The target is a YetF domain-containing protein from Bacillota.

Target sequence: MNIPTSTFTYLPSEIISDGKIVKKNLIELNLTEKWVHDELKKHGIQTMQEVFYAEIQKDGSLFINK

Starting antibody Fv, with heavy chain (HC) and light chain (LC) each numbered sequentially: VH: EVQLVESGGGLIQPGGSLRLSCAASGLDDDDLYLHWVRQAPGKGLEWVSVLRVDGTKYYADSVKGRFTISRNNSKNTLYLQMNSLRAEDTAIYYCAREFDFKLDSWGQGTLVTVSS VL: DIQMTQSPSSVSASVGDRVTITCRASQGINTFLAWYQQKPGKAPQLLIYAADNLESGVPPRFSGSGSGTDFTLTITSLQPEDFASYYCQQDYDSDTLTFGGGTKVEIK

In silico complex, binder last:
Amino acid sequence: MNIPTSTFTYLPSEIISDGKIVKKNLIELNLTEKWVHDELKKHGIQTMQEVFYAEIQKDGSLFINK
Amino acid sequence: EVQLVESGGGLIQPGGSLRLSCAASGLDDDDLYLHWVRQAPGKGLEWVSVLRVDGTKYYADSVKGRFTISRNNSKNTLYLQMNSLRAEDTAIYYCAREFDFKLDSWGQGTLVTVSS
Amino acid sequence: DIQMTQSPSSVSASVGDRVTITCRASQGINTFLAWYQQKPGKAPQLLIYAADNLESGVPPRFSGSGSGTDFTLTITSLQPEDFASYYCQQDYDSDTLTFGGGTKVEIK
């Protein structure tokens, strides 16, 4: 019940697409560019360009696909 | 190619005001991450301010409340409004572009001298 | 703020020498450290980003290493054009960048 329940309950919000912040979604979530950059750095991401996709999870964490 | 050109420096008395400009070319509007960094004569580099693309502004404690970063509507010119200038603000002021967490392009700087 | 302590403050060396410059952060910054070269009368130029990645066009005699709090810039065969000041800079904190105090490399 983990994946289907999570998918149906929450709308994923894309935060990064092809190494660029999705500014509209960031504003909608009341998040800052600073927060996104700091979260990437906590995950050891060295450049924006290495992030293919990132989205905010229901627990407020950032899912990152390189 | 990214090019950054600073202007507006000069000699000013303590308590005075100056506005610095940084004309940017070769930048995409989505990637306009510009910083001010200064260097006092014979001293090291000191970060001053950044304007983020989400419109948020950050300042070093040494200039907070006195300096204001902004840009024009076309986003190709960065400004630094410097008020209540002090002798310790004497420096070359550089404009620098951040790309991918690094300051990869720098202007040649503009000199501000604050002296009685 | 994250304080960056850079040493030595200056070094005199001969062409062909190996020069090592160190930078220490007041807290862990992972690999978020850059090195800049500044020649007299010129703007700084990026040499190394993310601790150990050479910026495009930087000669391979330059290298960086380290993570956490301790970082090193090495010039393996000093050339006359390497007379400059060198600065480390953390960008772990995305809204407050800080620089080391600088290292002046003098060629004899």
């Amino acid at each position: 019940m983990n994946i289907p329940t999570s998918t149906f309950t929450y709308l994923p919000s894309e935060i990064i697409s092809d190494g660029k912040i999705v500014k509209k979604n960031l504003i909608e979530l009341n998040l800052t560019e600073k927060w996104v950059h700091d979260e990437l750095k906590k995950h050891g991401i060295q450049t924006m360009q290495e992030v293919f996709y990132a989205e905010i999870q229901k627990d407020g964490s950032l899912f990152i696909n390189k | 190619e990214v090019q950054l050109v600073e202007s507006g420096g000069g000699l000013i008395q303590p308590g005075g005001s100056l506005r610095l400009s940084c004309a940017a070319s070769g930048l995409d509007d989505d990637d306009l991450y510009l910083h001010w960094v200064r260097q006092a004569p014979g001293k090291g580099l000191e970060w001053v301010s950044v304007l983020r693309v989400d419109g948020t502004k950050y300042y070093a404690d040494s200039v907070k409340g006195r300096f204001t970063i902004s840009r024009n509507n076309s986003k190709n010119t960065l400004y630094l409004q410097m008020n209540s200038l002090r002798a310790e603000d004497t420096a070359i002021y550089y404009c620098a572009r951040e790309f991918d967490f690094k300051l990869d392009s720098w202007g040649q700087g503009t000199l501000v001298t604050v002296s009685s | 703020d994250i304080q960056m302590t850079q040493s030595p403050s200056s070094v005199s060396a001969s062409v062909g020498d190996r020069v090592t410059i160190t930078c220490r952060a007041s807290q862990g910054i992972n690999t978020f450290l850059a090195w800049y070269q500044q020649k007299p009368g010129k703007a700084p130029q990026l040499l190394i980003y993310a601790a150990d990645n050479l910026e495009s066009g930087v000669p391979p005699r330059f290298s960086g290493s380290g993570s956490g709090t301790d970082f090193t810039l090495t010039i393996t065969s000093l050339q006359p054009e390497d007379f400059a000041s060198y600065y480390c800079q953390q960008d772990y904190d995305s809204d407050t960048l800080t620089f080391g105090g600088g290292t002046k490399v003098e060629i004899k």

All structures and binding effects here are computational predictions, and none was measured in an experiment.

The first mutant, HC D54P + LC T31E, is less likely to bind than the starting design, by the model. It puts a rigid proline in CDR-H2 and a negative charge in CDR-L1. Neither design settles into a reliable pose, so contacts cannot explain the difference. The starting design remains the incumbent, the best so far.

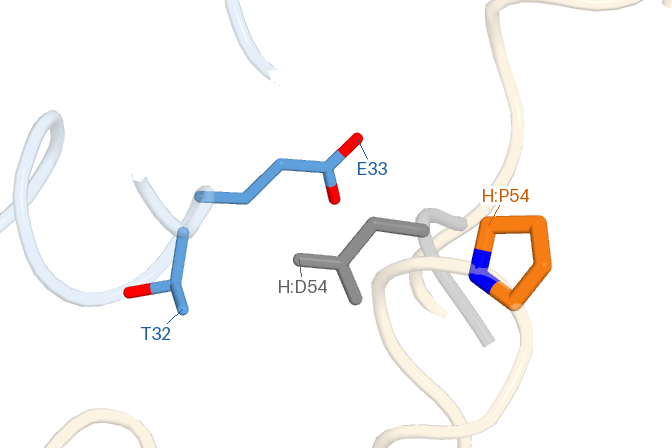
HC D54P near target T32 and E33, with the old side chain in gray, the new one in orange and target residues in blue. In every panel, a dashed line is a polar contact in that particular model; the text counts only contacts that most of the models share.

HC L32N + HC V53A is expected to help, and becomes the incumbent. A defined pose now appears, although HC N32 in CDR-H1 makes no lasting target contact and HC A53 in CDR-H2 only grazes target K23 and E33. Shedding hydrophobic bulk may let these loops sit better against a charged surface, but neither substitution can be credited alone.

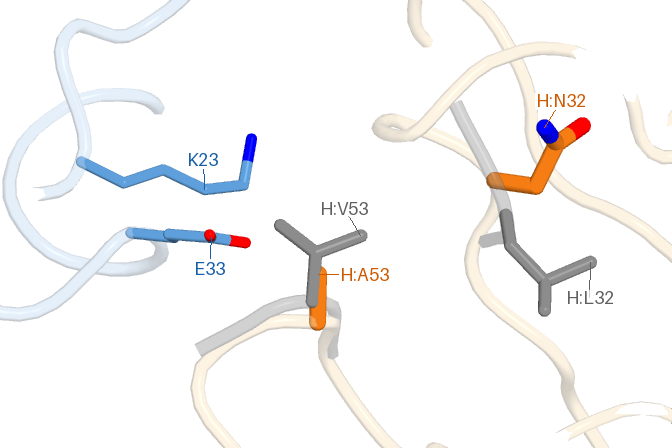
HC V53A and HC L32N, with target K23 and E33.

With LC Y92G + LC S94I, binding becomes far less likely, by the model. In the incumbent's CDR-L3, LC Y92 rests against target K41, while LC S94 hydrogen-bonds to target D38 and K41. Glycine removes the ring, isoleucine removes the hydroxyl, and the mutant has no dependable pose. Either loss could be responsible.

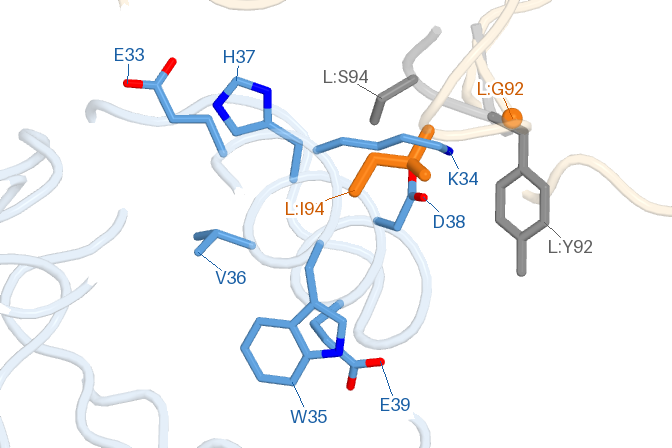
LC S94I and LC Y92G, overlaid on the earlier design's pose, with target residues E33 through E39.

LC D93T is expected to make little difference, and the incumbent stays. The CDR-L3 aspartate forms a salt bridge with target K34 but also lies near the like-charged target D38. Threonine merely brushes that aspartate. Giving up an attraction and a repulsion together plausibly leaves the balance unchanged.

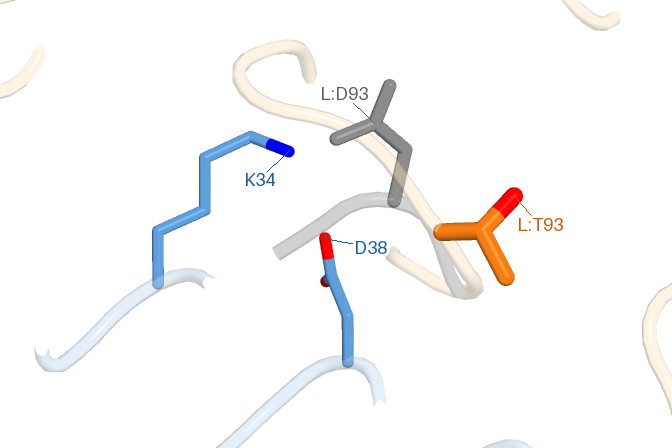
LC D93T beside target K34 and D38.

LC Y92I + LC S94R is expected to hurt badly. The tyrosine's packing on target K41 and the serine's hydrogen bonds are again at stake, and again no reliable pose emerges. Arginine might seem a good partner for target D38, but it is much longer than serine and would bring positive charge near target K34 and K41. The paired change leaves that explanation tentative.

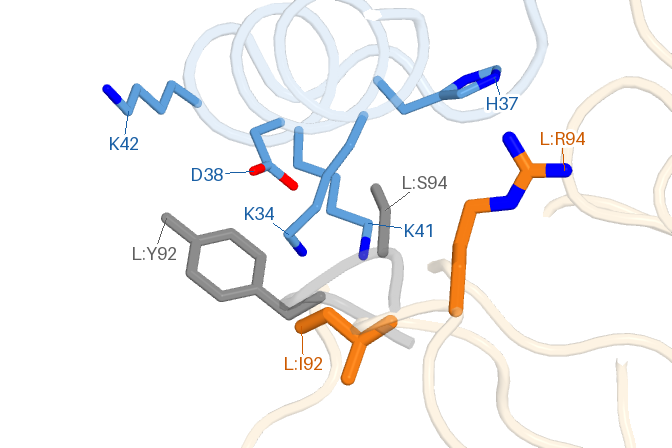
LC S94R and LC Y92I, with target K34, H37, D38, K41 and K42.

The model finds LC Y49W more likely to bind, making it the new incumbent. At this framework position next to CDR-L2, tyrosine hardly reaches target T47, whereas tryptophan packs against it. The broader ring probably supplies useful contact surface. This single substitution comes out ahead even though HC D100 loses a hydrogen bond to the backbone of target Q49.

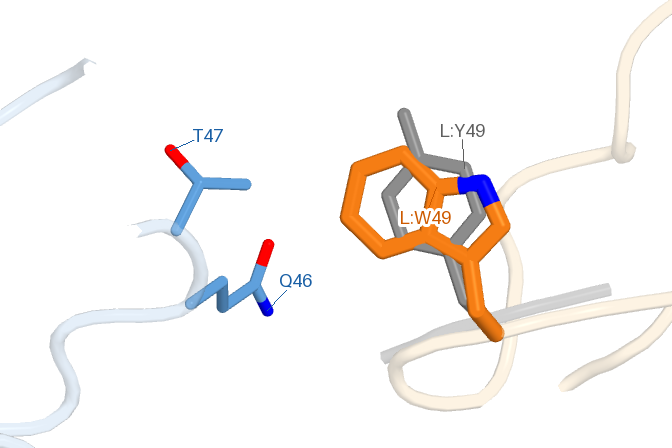
LC Y49W beside target Q46 and T47.

For HC Y33E + LC Y92I, the expected harm is large. HC Y33 in CDR-H1 both packs against and hydrogen-bonds to target E33 and H37. Glutamate gives up these contacts and places its negative charge beside that of target E33. Meanwhile, LC I92 only skims target K41, and LC F32 loses its packing on target G44 and Q46. Repulsion is a plausible cause, though both chains lose contacts.

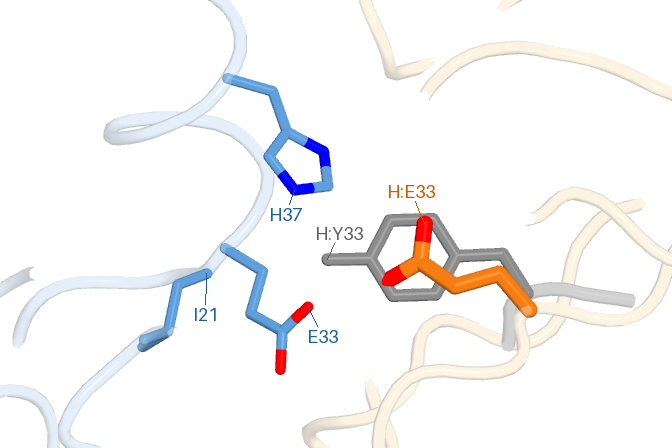
HC Y33E with target I21, E33 and H37.

HC D30W + LC Y92R is about as likely to bind as the incumbent, by the model, and is not kept. CDR-H1 position 30 touches the target only lightly with either side chain. LC R92 gives up the tyrosine's packing on target K41, and the LC D93 salt bridge disappears, but HC D100 gains contacts with target T47 and M48. LC Y92 therefore looks replaceable in at least this setting, which shifts suspicion toward its partners in the earlier pairs.

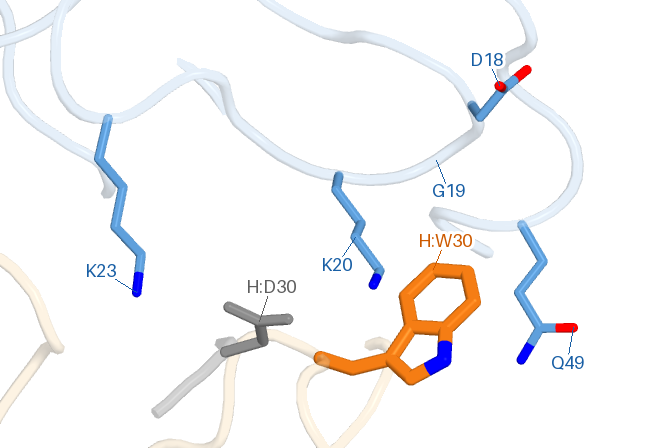
HC D30W with target D18, G19, K20, K23 and Q49.

HC Y33W + LC D93Y is expected to hurt considerably. Tryptophan keeps the packing on target E33 and H37 and a hydrogen bond to the glutamate, but loses the bond to the histidine. LC Y93 forfeits the salt bridge to target K34, and neighboring LC Y92 comes off target K41. Since LC D93T loses that bridge harmlessly, the missing histidine bond or the added bulk is the likelier problem.

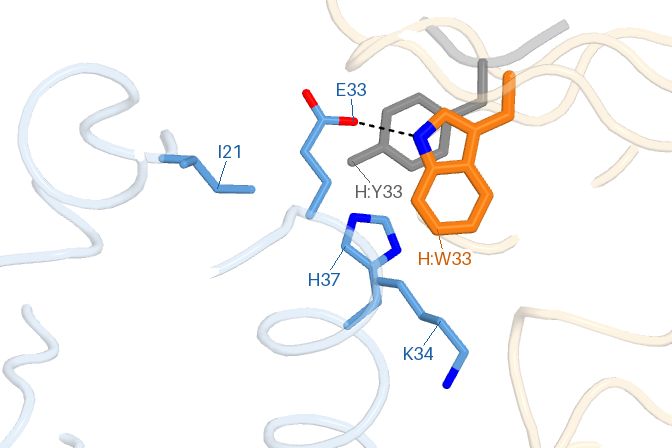
HC Y33W with target I21, E33, K34 and H37.

By the model, LC A50Y + LC S94L is much less likely to bind. The small CDR-L2 alanine packs against target Q46, where a tyrosine may not fit, and leucine cannot reproduce the serine's side-chain hydrogen bonds. No dependable pose remains. Each replacement of LC S94 has now ended this way, though always alongside another substitution.

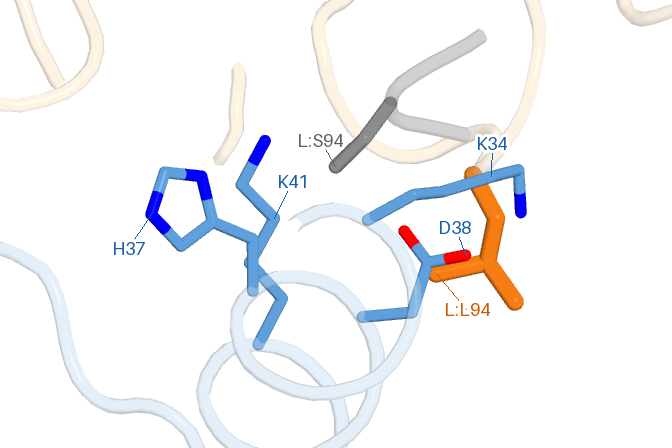
LC S94L, overlaid on the earlier design's pose, with target K34, H37, D38 and K41.

HC D29S + LC F32N lowers the modelled likelihood of binding. HC position 29 has no steady target contact before or after. In CDR-L1, however, LC F32 spreads across target K41, G44, I45 and Q46, and asparagine retains only the lysine contact. Losing the ring's broad surface probably outweighs gains elsewhere, including a salt bridge from HC D31 to target K20.

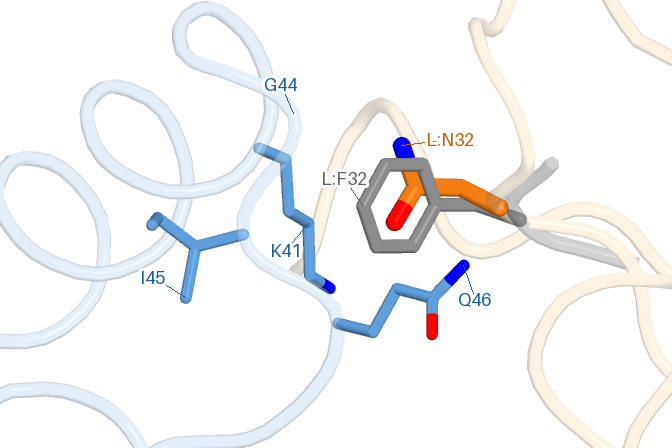
LC F32N with target K41, G44, I45 and Q46.

HC R52W + HC F101M is expected to help and takes over as incumbent. In CDR-H2, arginine scarcely meets target H37, while tryptophan packs against target E33, K34 and H37. A flat ring suits the histidine and the hydrocarbon stems of the charged side chains. In CDR-H3, methionine keeps the phenylalanine's contacts with target H37, K41 and T47 but drops Q46 and M48. LC D93 loses both its attraction and its repulsion. The contacts point to tryptophan as the benefit, though it is not tested alone.

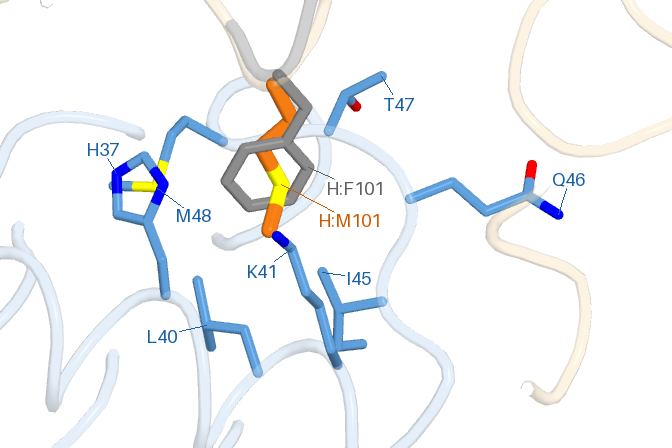
HC F101M with target H37, L40, K41 and I45 through M48.

HC D29G + HC Y58Q is also more likely to bind, by the model, and is carried forward. HC position 29 still makes no steady contact, and glutamine in CDR-H2 packs against target K34 as tyrosine did. The differences lie elsewhere: HC D30 gains a salt bridge to target K23, while HC D31 switches from target K23 to K20 and escapes the repulsion of target E33. Glycine's flexibility may allow this rearrangement of CDR-H1, although the pair is not separated.

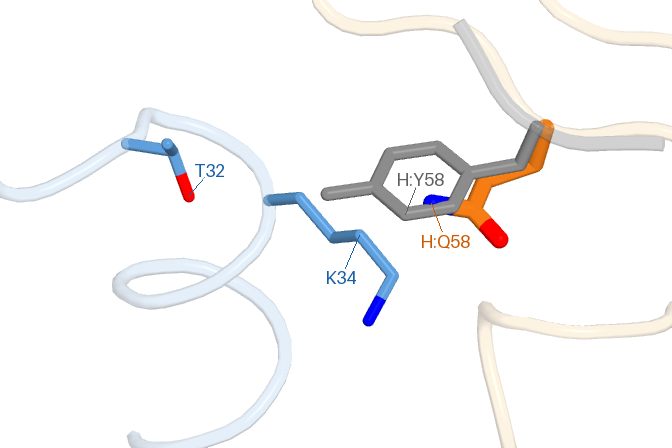
HC Y58Q beside target T32 and K34.

A large setback is expected from HC Y33F + HC T56S, which removes just a hydroxyl and a methyl group. Phenylalanine packs against target E33 and H37 but cannot make the tyrosine's hydrogen bonds, and serine in CDR-H2 loses the threonine's contact with target K34. The newly gained CDR-H1 salt bridges also disappear. All three HC Y33 replacements lose the bond to target H37, suggesting that it matters, though each comes with a second substitution.

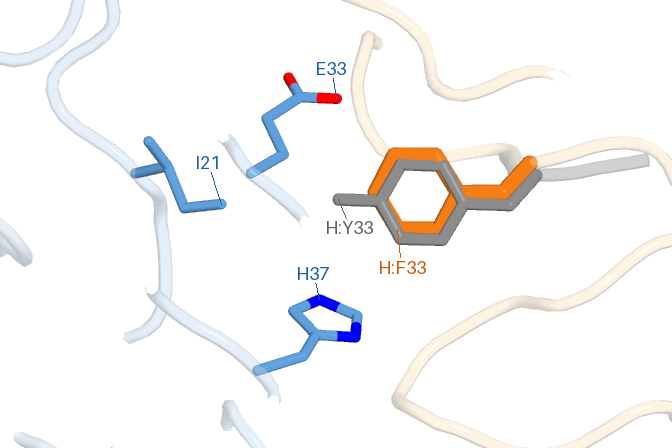
HC Y33F with target I21, E33 and H37.

HC A53K + LC F32W is far less likely to bind, by the model. Where alanine only grazes the target, lysine brings positive charge close to target K23. LC W32 keeps target K41 and I45 but exchanges G44 for Q46. HC D31 loses its bridge to target K20, and HC Y33 its bond to target H37. Repulsion may unsettle the heavy-chain loops, though the larger light-chain ring could contribute.

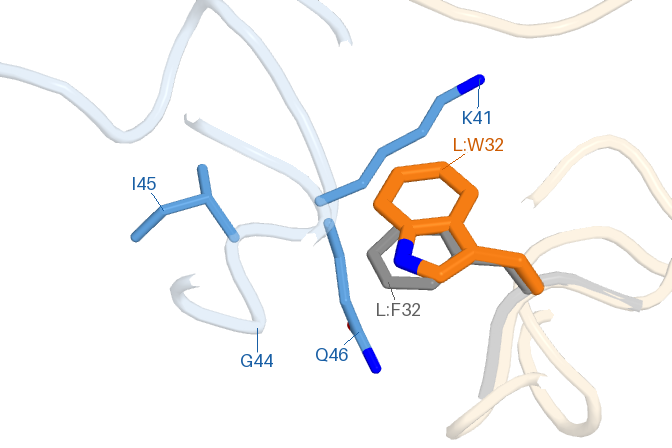
LC F32W with target K41, G44, I45 and Q46.

The best design carries HC D29G + L32N + R52W + V53A + Y58Q + F101M and LC Y49W. It has a confidently predicted interface and, by the model, is far more likely to bind than the start.

Final sequence: VH: EVQLVESGGGLIQPGGSLRLSCAASGLDGDDNYLHWVRQAPGKGLEWVSVLWADGTKQYADSVKGRFTISRNNSKNTLYLQMNSLRAEDTAIYYCAREFDMKLDSWGQGTLVTVSS VL: DIQMTQSPSSVSASVGDRVTITCRASQGINTFLAWYQQKPGKAPQLLIWAADNLESGVPPRFSGSGSGTDFTLTITSLQPEDFASYYCQQDYDSDTLTFGGGTKVEIK

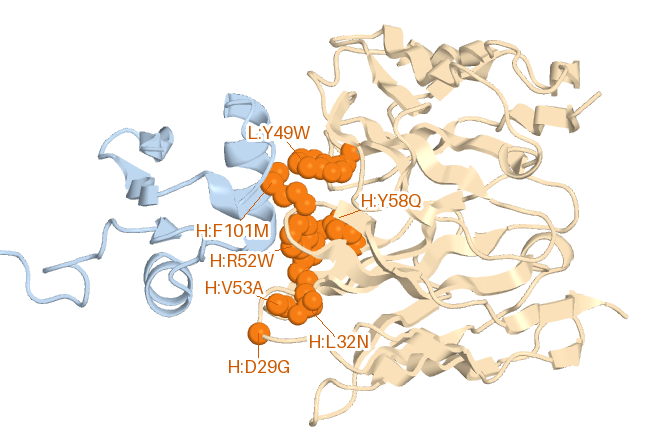
The whole final complex, with the target in pale blue, the binder in pale orange and side chains that differ from the start as orange spheres.

The predictions favor a binder that meets the target's E33-to-K41 helix with rings and well-placed hydroxyls: tyrosine at HC 33 to hydrogen-bond with target E33 and H37, tryptophan at HC 52 to pack alongside, and a small serine at LC 94 for target D38. Around target K41 to M48, they favor hydrophobic coverage from LC F32, LC W49 and HC M101, with a compact LC A50 and with HC D100 bonding to the target backbone at M48 and Q49. Aspartates at HC 30 and 31 complement target K23 and K20 in the final pose.

The changes to avoid are like charges facing target E33 or K23, bulky replacements for LC S94, loss of the HC Y33 hydroxyl and shrinking LC F32. These warnings rest on paired mutants, so they are less certain than the two isolated predictions: the LC D93 salt bridge is dispensable, and a larger ring at LC 49 helps.